Substitutions in a minibinder against a bacterial hemerythrin-like domain-containing protein

The target is a bacterial hemerythrin-like domain-containing protein, or a domain of it: MKVAGELLILTREHHSALSLANKCLNAVKANNEVEIQTLCAKISQNFKMDYSEHFDTEESTIFTFLSEKSDDLAQLCAQLTLEHQQLYKISSELANQPESLEKFGKLLKSHARLENRELFPNIDLLSAPQRRQILNSSAKHGSATIYE

The starting minibinder, our first incumbent, is: QSLAGRLRSVSLDNIEQAASALVVIARFARGRKERPIMKLARQAVRNTFSVSAENPAVQELIRLLDAELERFRRGELSEAEVKARLIELMKRFS

Predicted structure:
């Protein structure tokens, strides 16, 4: 599938999110207690910091712009916004509630797939200035190297 | 399954998360007479307080939140201002 250039950074970040989600689900499926604990510790410590720029860009640009196009898209963007908050909540609890790792992985996976499959194909409905705003906001992601 | 059905399964856990989501979703609802999106966001807030829809205190809270969100939609409040007001209202009922 060809990805619009304005969505390239967000799509790469979805690839990383799907990889993380699969690691969570694989660790649970294998009953790998060491990996479960490792993942829960890392996600509870880092997830909000790692993903807040991604979620903020989506909420301030593509969700806002596409929600104006139809009631169906507005409802989808509202669902995705609520899922951002649920992901923050579950992630923050994982160090103390490792049994929620599967729920986190399933939600993260379905969330990223929903954006890729149902939201992002609508990029052509946006004006060139709107698409530029998505690119400009996402281009700022990861410019802080404090986590390396 | 409808998008509305999917939204009904979401629960917001704390006041700041609820306020943030309400402000973002209010931005999405701009220009619409019927605001089904706001209805679903308000249901998520009710789930946060774990009380019945018929509770008079919860009904009053929803009315006050709607009033502040409408001021935001009319451009009378910034996002930061409306978020702070929503948080204060929800804290009074918690």
């Amino acid at each position: 599938m060809k990805v619009a250039g304005e969505l390239l950074i967000l799509t790469r970040e979805h690839h990383s999110a799907l990889s993380l989600a699969n690691k969570c689900l694989n660790a649970v499926k294998a009953n790998n207690e060491v990996e479960i604990q490792t993942l829960c510790a890392k996600i509870s410590q880092n997830f909000k910091m790692d993903y807040s720029e991604h979620f903020d860009t989506e909420e301030s640009t593509i969700f806002t712009f596409l929600s104006e196009k139809s009631d169906d898209l507005a409802q989808l963007c509202a669902q995705l916004t609520l899922e951002h908050q649920q992901l923050y909540k579950i992630s923050s609890e994982l160090a103390n509630q490792p049994e929620s790792l599967e729920k986190f992985g399933k939600l993260l996976k379905s969330h990223a797939r929903l954006e890729n499959r149902e939201l992002f194909p609508n990029i052509d409905l946006l004006s060139a200035p709107q698409r530029r705003q998505i690119l400009n906001s996402s281009a700022k992601h990861g410019s802080a190297t404090i986590y390396e | 399954q409808s998008l509305a059905g999917r939204l009904r399964s979401v629960s917001l856990d704390n006041i700041e998360q609820a306020a943030s989501a309400l402000v973002v979703i209010a931005r999405f609802a701009r220009g619409r007479k019927e605001r089904p999106i706001m209805k679903l966001a308000r249901q998520a807030v009710r789930n946060t307080f774990s009380v019945s829809a018929e509770n008079p205190a919860v009904q009053e809270l929803i009315r006050l939140l709607d009033a502040e969100l409408e001021r935001f939609r009319r451009g009378e409040l910034s996002e930061a201002e409306v978020k702070a007001r929503l948080i204060e209202l929800m804290k009074r009922f918690s």

Nothing here is measured experimentally; all structures and binding effects are computational predictions.

How is predicted binding affected by A44L? Positively. In the binder's second helix, A44 makes no stable contact, whereas leucine reaches target Q85. The binder also shifts, bringing its L40 against target A78. The larger side chain probably fills spare room, though the shift may contribute. This mutant becomes the incumbent.

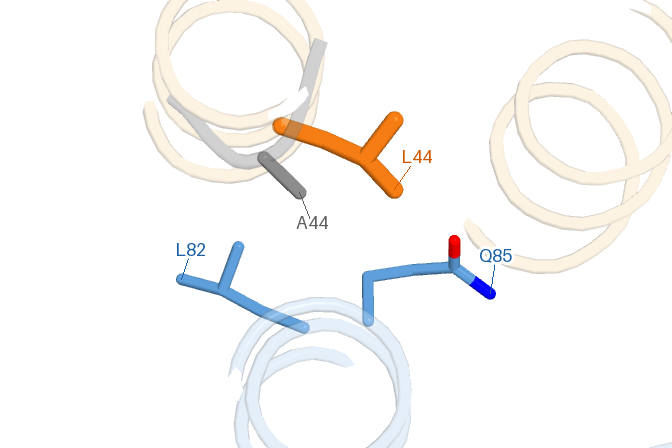
A44L near target L82 and Q85, with the old binder laid onto the new pose; the old side chain is gray, the new one orange and target residues blue. In every panel, a dashed line is a polar contact in that particular model; the description keeps to bonds found in a majority of the models.

In the computational model, does V24L tighten or loosen the complex? It loosens it greatly. V24, in the binder's first helix, rests against target E59. With leucine there, the binder cannot be placed reliably, so no new contacts explain why this background takes the substitution badly. The incumbent stands.

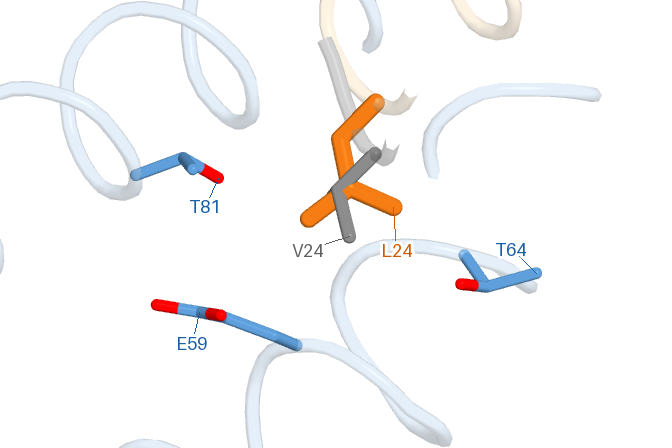
V24L with target E59, T64 and T81.

Say we engineer A21F into the binder: gain, loss, or no real change in predicted binding? A large loss. A21, in the binder's first helix, lies against target Q85, and the mutant has no dependable docking position. An aromatic ring is probably too bulky where a methyl group already meets the target. Alanine stays.

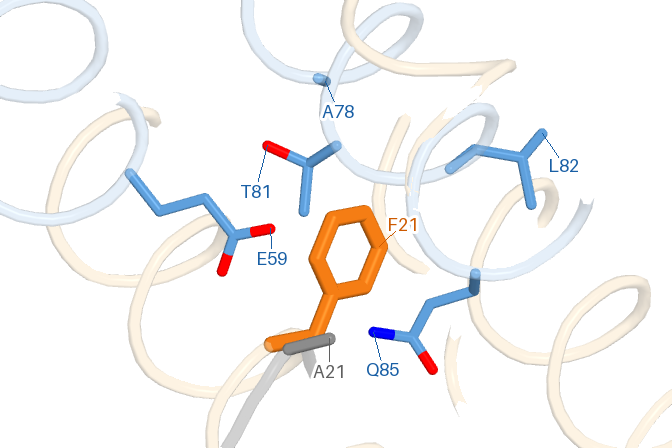
A21F laid onto the earlier pose, near target T81, L82 and Q85.

Is N47H predicted to bind better than, worse than, or the same as the incumbent? Worse. N47, in the binder's second helix, hydrogen-bonds to the backbone of target Q85 and touches target Q86 and K89. Histidine keeps none of this, suggesting that its ring, though polar, cannot reproduce the amide's geometry. Asparagine stays.

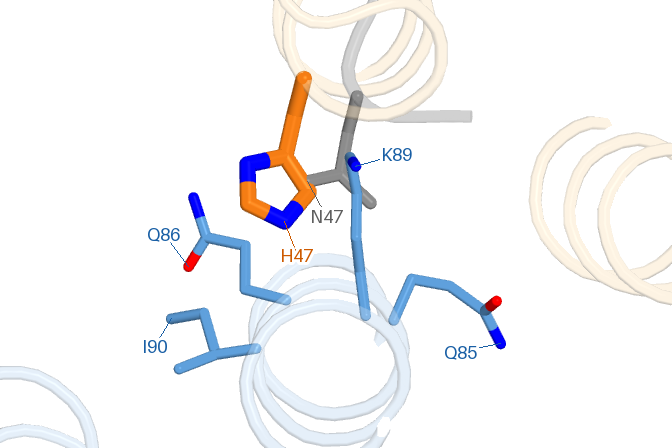
N47H with target Q85, Q86, K89 and I90.

How does R32A affect modelled binding? Negatively. From a binder loop, R32 forms a salt bridge with target D71, hydrogen-bonds to the backbone of target S67 and touches target A74. Alanine loses all of these. The binder also shifts: its V24 leaves target E59, its I25 leaves target T81, and its L40 trades target A78 for Q75. Arginine seems to steady this incumbent's position, and it is kept.

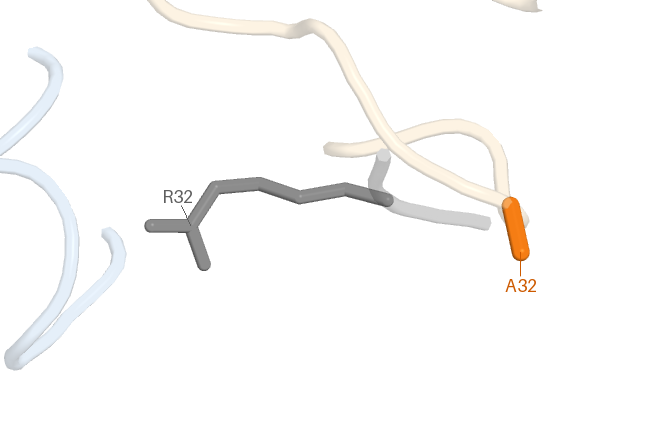
R32A, with the old binder laid onto the new pose.

Does I25M tighten or loosen the modelled complex? It tightens it greatly. In the binder's first helix, methionine meets target A78 and T81 just as isoleucine does. The new contacts lie elsewhere: binder Q17 against target Q85, and binder K33 against target D71. A flexible, unbranched side chain may let the surfaces settle together more closely. The incumbent is now I25M/A44L.

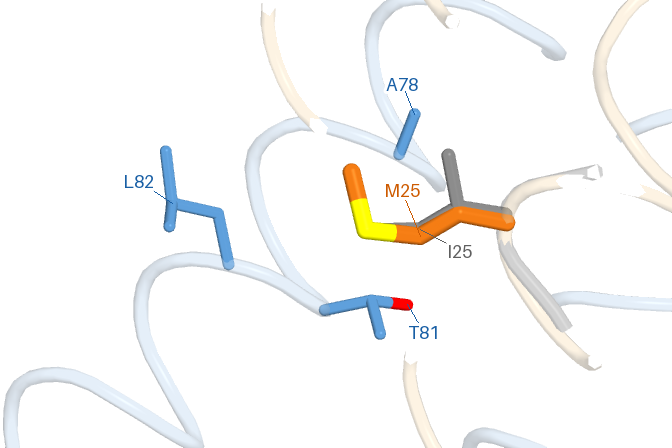
I25M with target A78, T81 and L82.

Say we introduce R27E: is the prediction a gain, a loss, or no real change? A large loss. R27, in the binder's first helix, hydrogen-bonds to target T64, while the mutant finds no reliable placement. The charge reversal puts a carboxylate near target E59, so repulsion is a plausible cause. The incumbent keeps arginine.

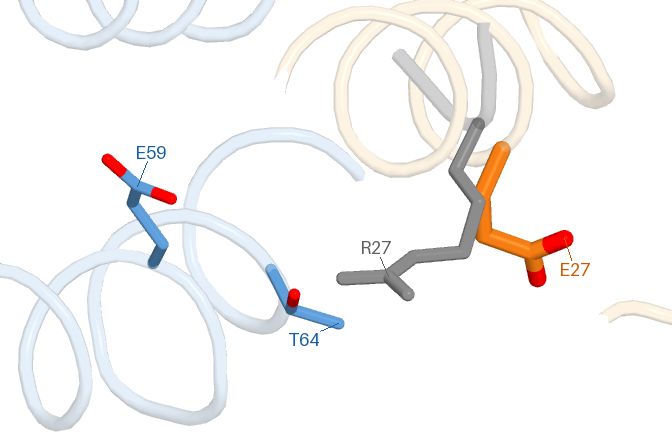
R27E laid onto the earlier pose, with target E59 and T64.

Is Q17T better, worse, or the same as the incumbent in predicted binding? Much worse. Q17, in the binder's first helix, hydrogen-bonds to target K48 and Q85 and lies against target Q85 and Y88. The mutant docks differently, with threonine against target Q85 and Q86. In this background, glutamine's reach may help hold the binder's orientation, and it stays.

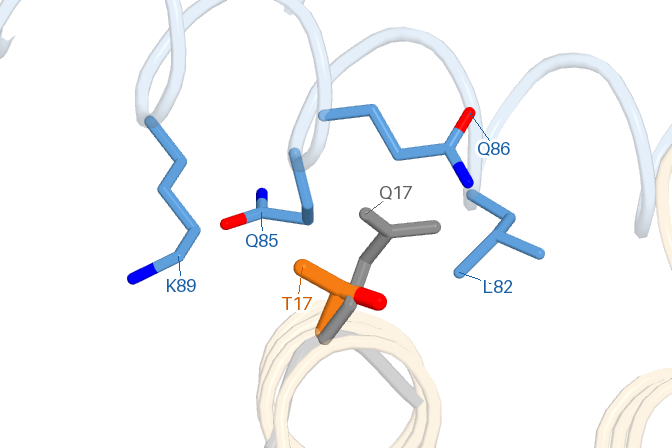
Q17T near target Q85 and Q86, with the old binder laid onto the new pose.

How is computed binding affected by Q43Y? Very negatively. Q43, in the binder's second helix, leans on target L82, whereas tyrosine meets target Q75 in a different docking arrangement. The original arrangement probably accommodates a rigid ring poorly. The incumbent is unchanged.

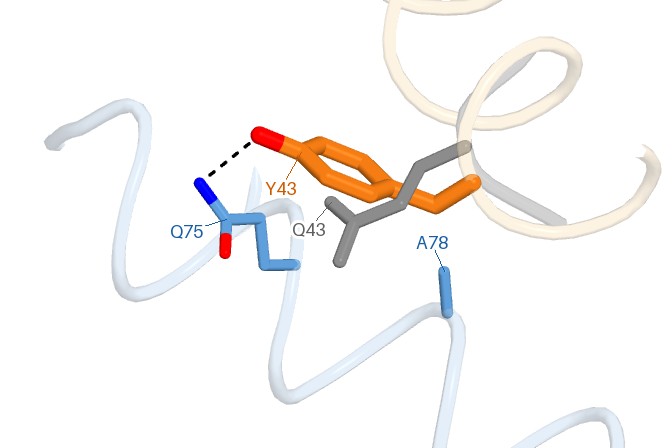
Q43Y near target Q75 and A78, with the old binder laid onto the new pose.

In the model, does V24L tighten or loosen the complex when added to I25M/A44L? It tightens it. Binder V24 touches target E59 and T81; leucine keeps only E59, and binder R27 loses its hydrogen bond to target T64, so the contacts do not explain the gain. Only I25M separates this mutant from the earlier V24L, suggesting that the neighboring methionine helps leucine fit. V24L/I25M/A44L becomes the incumbent.

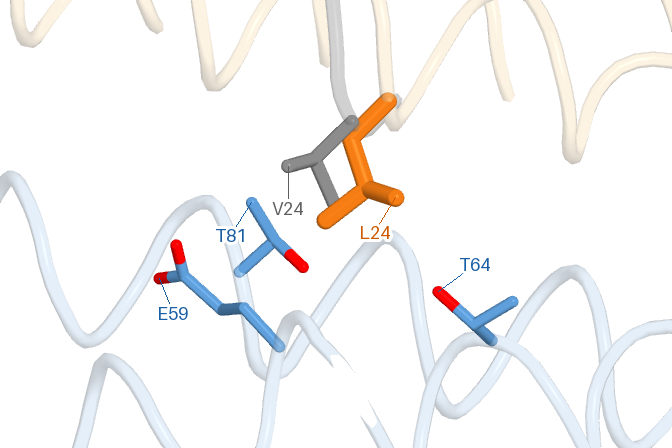
V24L with target E59, T64 and T81.

Say we make A21V: gain, loss, or no real change in expected binding? A large loss. Valine still touches target Q85, but its surroundings rearrange. Binder M25 trades target A78 for L82, binder Q17 leaves target Y88 and binder F28 leaves target T64, while binder R32 settles against target D71. Together with A21F, this suggests that even modest bulk here disturbs the fit. Alanine stays.

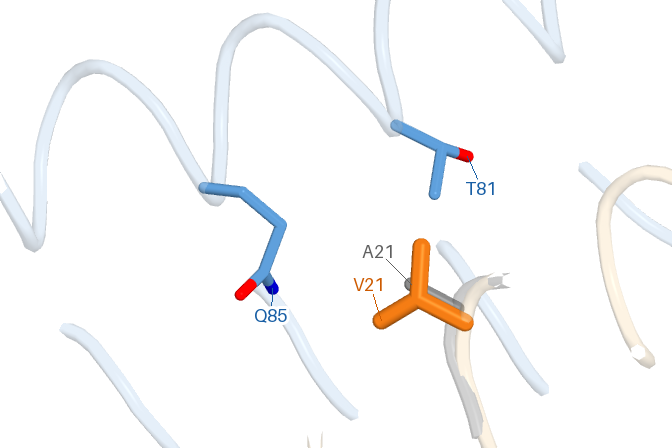
A21V with target T81 and Q85.

Is Q43F modelled as better, worse, or the same as the incumbent? Much worse. Binder Q43 rests against target L82, but with phenylalanine no trustworthy complex emerges. Since tyrosine also fares badly, the likely problem is the ring or the missing amide, rather than tyrosine's hydroxyl. Glutamine is retained.

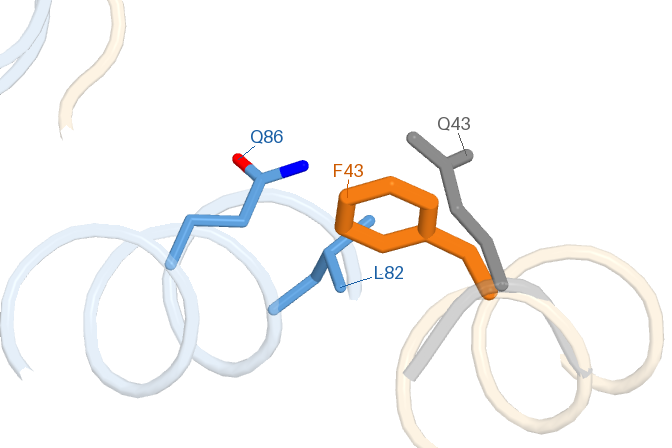
Q43F laid onto the earlier pose, with target L82 and Q86.

How does Q17T affect predicted binding now that the binder carries L24? It doesn't, really. Threonine only grazes target K48 and Q85, giving up glutamine's hydrogen bonds and its contact with target Y88. A new salt bridge between binder D13 and target K48 may compensate. Again the outcome depends on the background, and the incumbent stands.

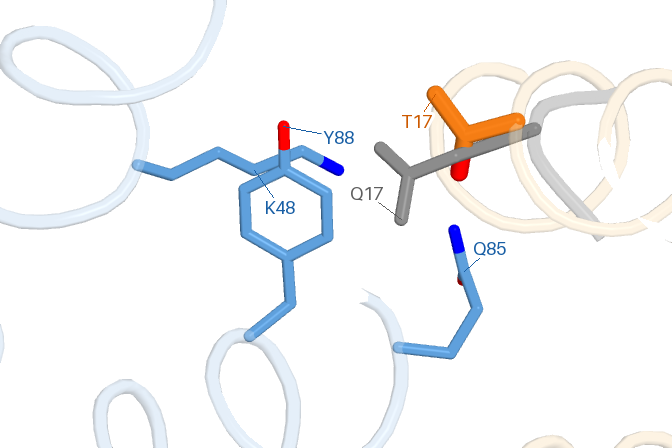
Q17T with target K48, Q85 and Y88.

Does L40Q tighten or loosen the computed complex? It loosens it greatly. L40, in the binder's second helix, nestles among target A78, Q79 and L82, and the mutant cannot be docked with any certainty. A polar amide probably pays to shed water on this largely nonpolar patch and gets little in return. Leucine stays.

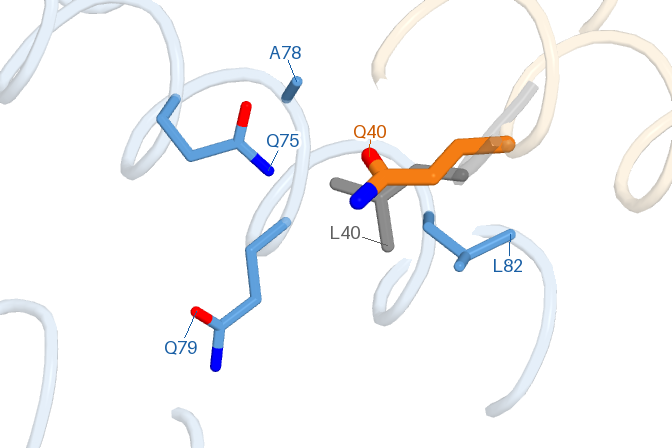
L40Q with target A78, Q79 and L82.

Say we build in F28M: gain, loss, or no real change in modelled binding? No real change. F28, in the binder's first helix, sits among target F63, T64, S67, C77 and A78. Methionine reaches all but T64, suggesting that this site needs hydrophobic bulk more than aromaticity. The incumbent keeps phenylalanine.

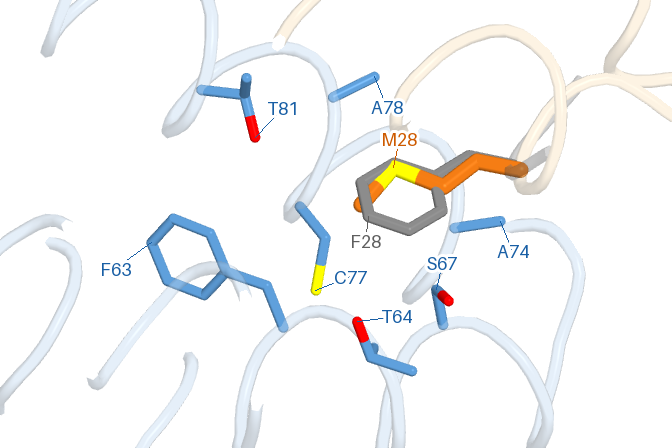
F28M with target F63, T64, S67, C77 and A78.

Is L40P expected to bind better than, worse than, or the same as the incumbent? Much worse. Proline keeps target A78 and L82 but misses Q79. In the binder's loop, R32 loses its backbone hydrogen bond to target D71, and K33 loses its contact with target D71 and its salt bridge with target D72. New contacts from binder M25 to target L82 and binder R32 to target S70 and D71 apparently cannot compensate. Proline is shorter and lacks a backbone NH, so it may both underfill the site and distort the helix. Leucine is kept.

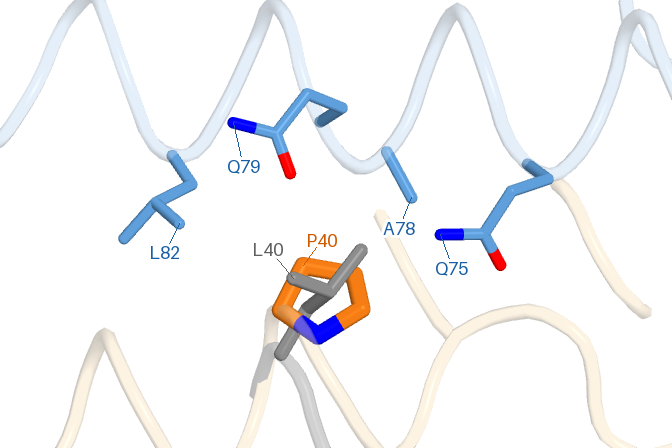
L40P with target A78, Q79 and L82.

How is predicted binding affected by L40V? Very negatively. Valine reaches target L82 but no longer A78 or Q79. Binder F28 leaves target T64, and target D71 loses both its contact with binder K33 and its hydrogen bond with the backbone of binder R32. In exchange, binder M25 meets target L82, and R32 touches target D71 and hydrogen-bonds to the backbone of target S70. Being hydrophobic seems insufficient without leucine's length and shape. The incumbent stands.

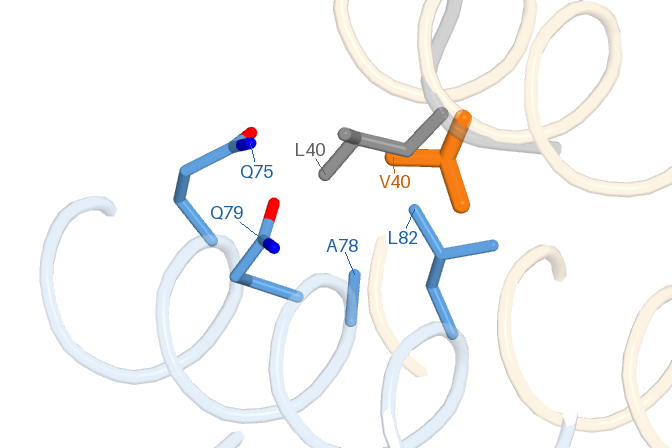
L40V with target A78, Q79 and L82.

In the model, does P36L tighten or loosen the complex? It loosens it greatly. P36, early in the binder's second helix, only brushes target Q75, and leucine makes fuller contact. Farther along, however, binder L40 leaves target Q79, binder Q43 leaves target L82, and binder N47 loses its hydrogen bond to the backbone of target Q85. The local gain may lever the rest of the helix away. Proline stays.

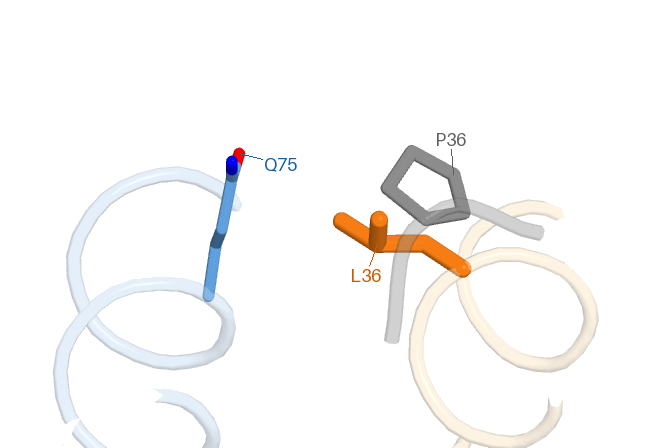
P36L with target Q75.

The best design overall, predicted to bind far better than the starting minibinder, is V24L/I25M/A44L: QSLAGRLRSVSLDNIEQAASALVLMARFARGRKERPIMKLARQLVRNTFSVSAENPAVQELIRLLDAELERFRRGELSEAEVKARLIELMKRFS

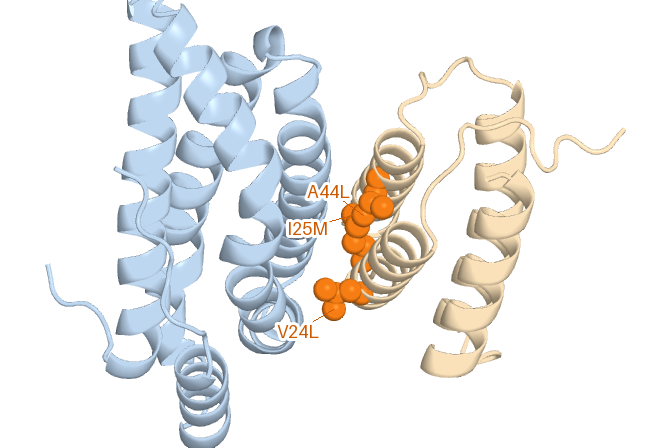
The final complex, with the target pale blue, the binder pale orange and the side chains of V24L/I25M/A44L as orange spheres.

Against this target, the predictions favor fairly long hydrophobic side chains at the center of the interface: binder M25 on target A78 and T81, binder L40 on target A78, Q79 and L82, and binder L44 on target L82 and Q85. Phenylalanine or methionine suits binder position 28, beside target F63 and C77. Leucine at binder position 24, against target E59, is favored with methionine at 25 but not with isoleucine.

Around that center, they favor polar and positive residues: binder N47 bonding to the backbone of target Q85, binder R32 and K33 beside target D71 and D72, and binder Q17 reaching target K48 and Q85, although the final background tolerates threonine there. In the binder, they disfavor enlarging A21, an acidic residue at 27, alanine at 32, leucine at 36, a shorter or polar residue at 40, an aromatic ring at 43 and histidine at 47.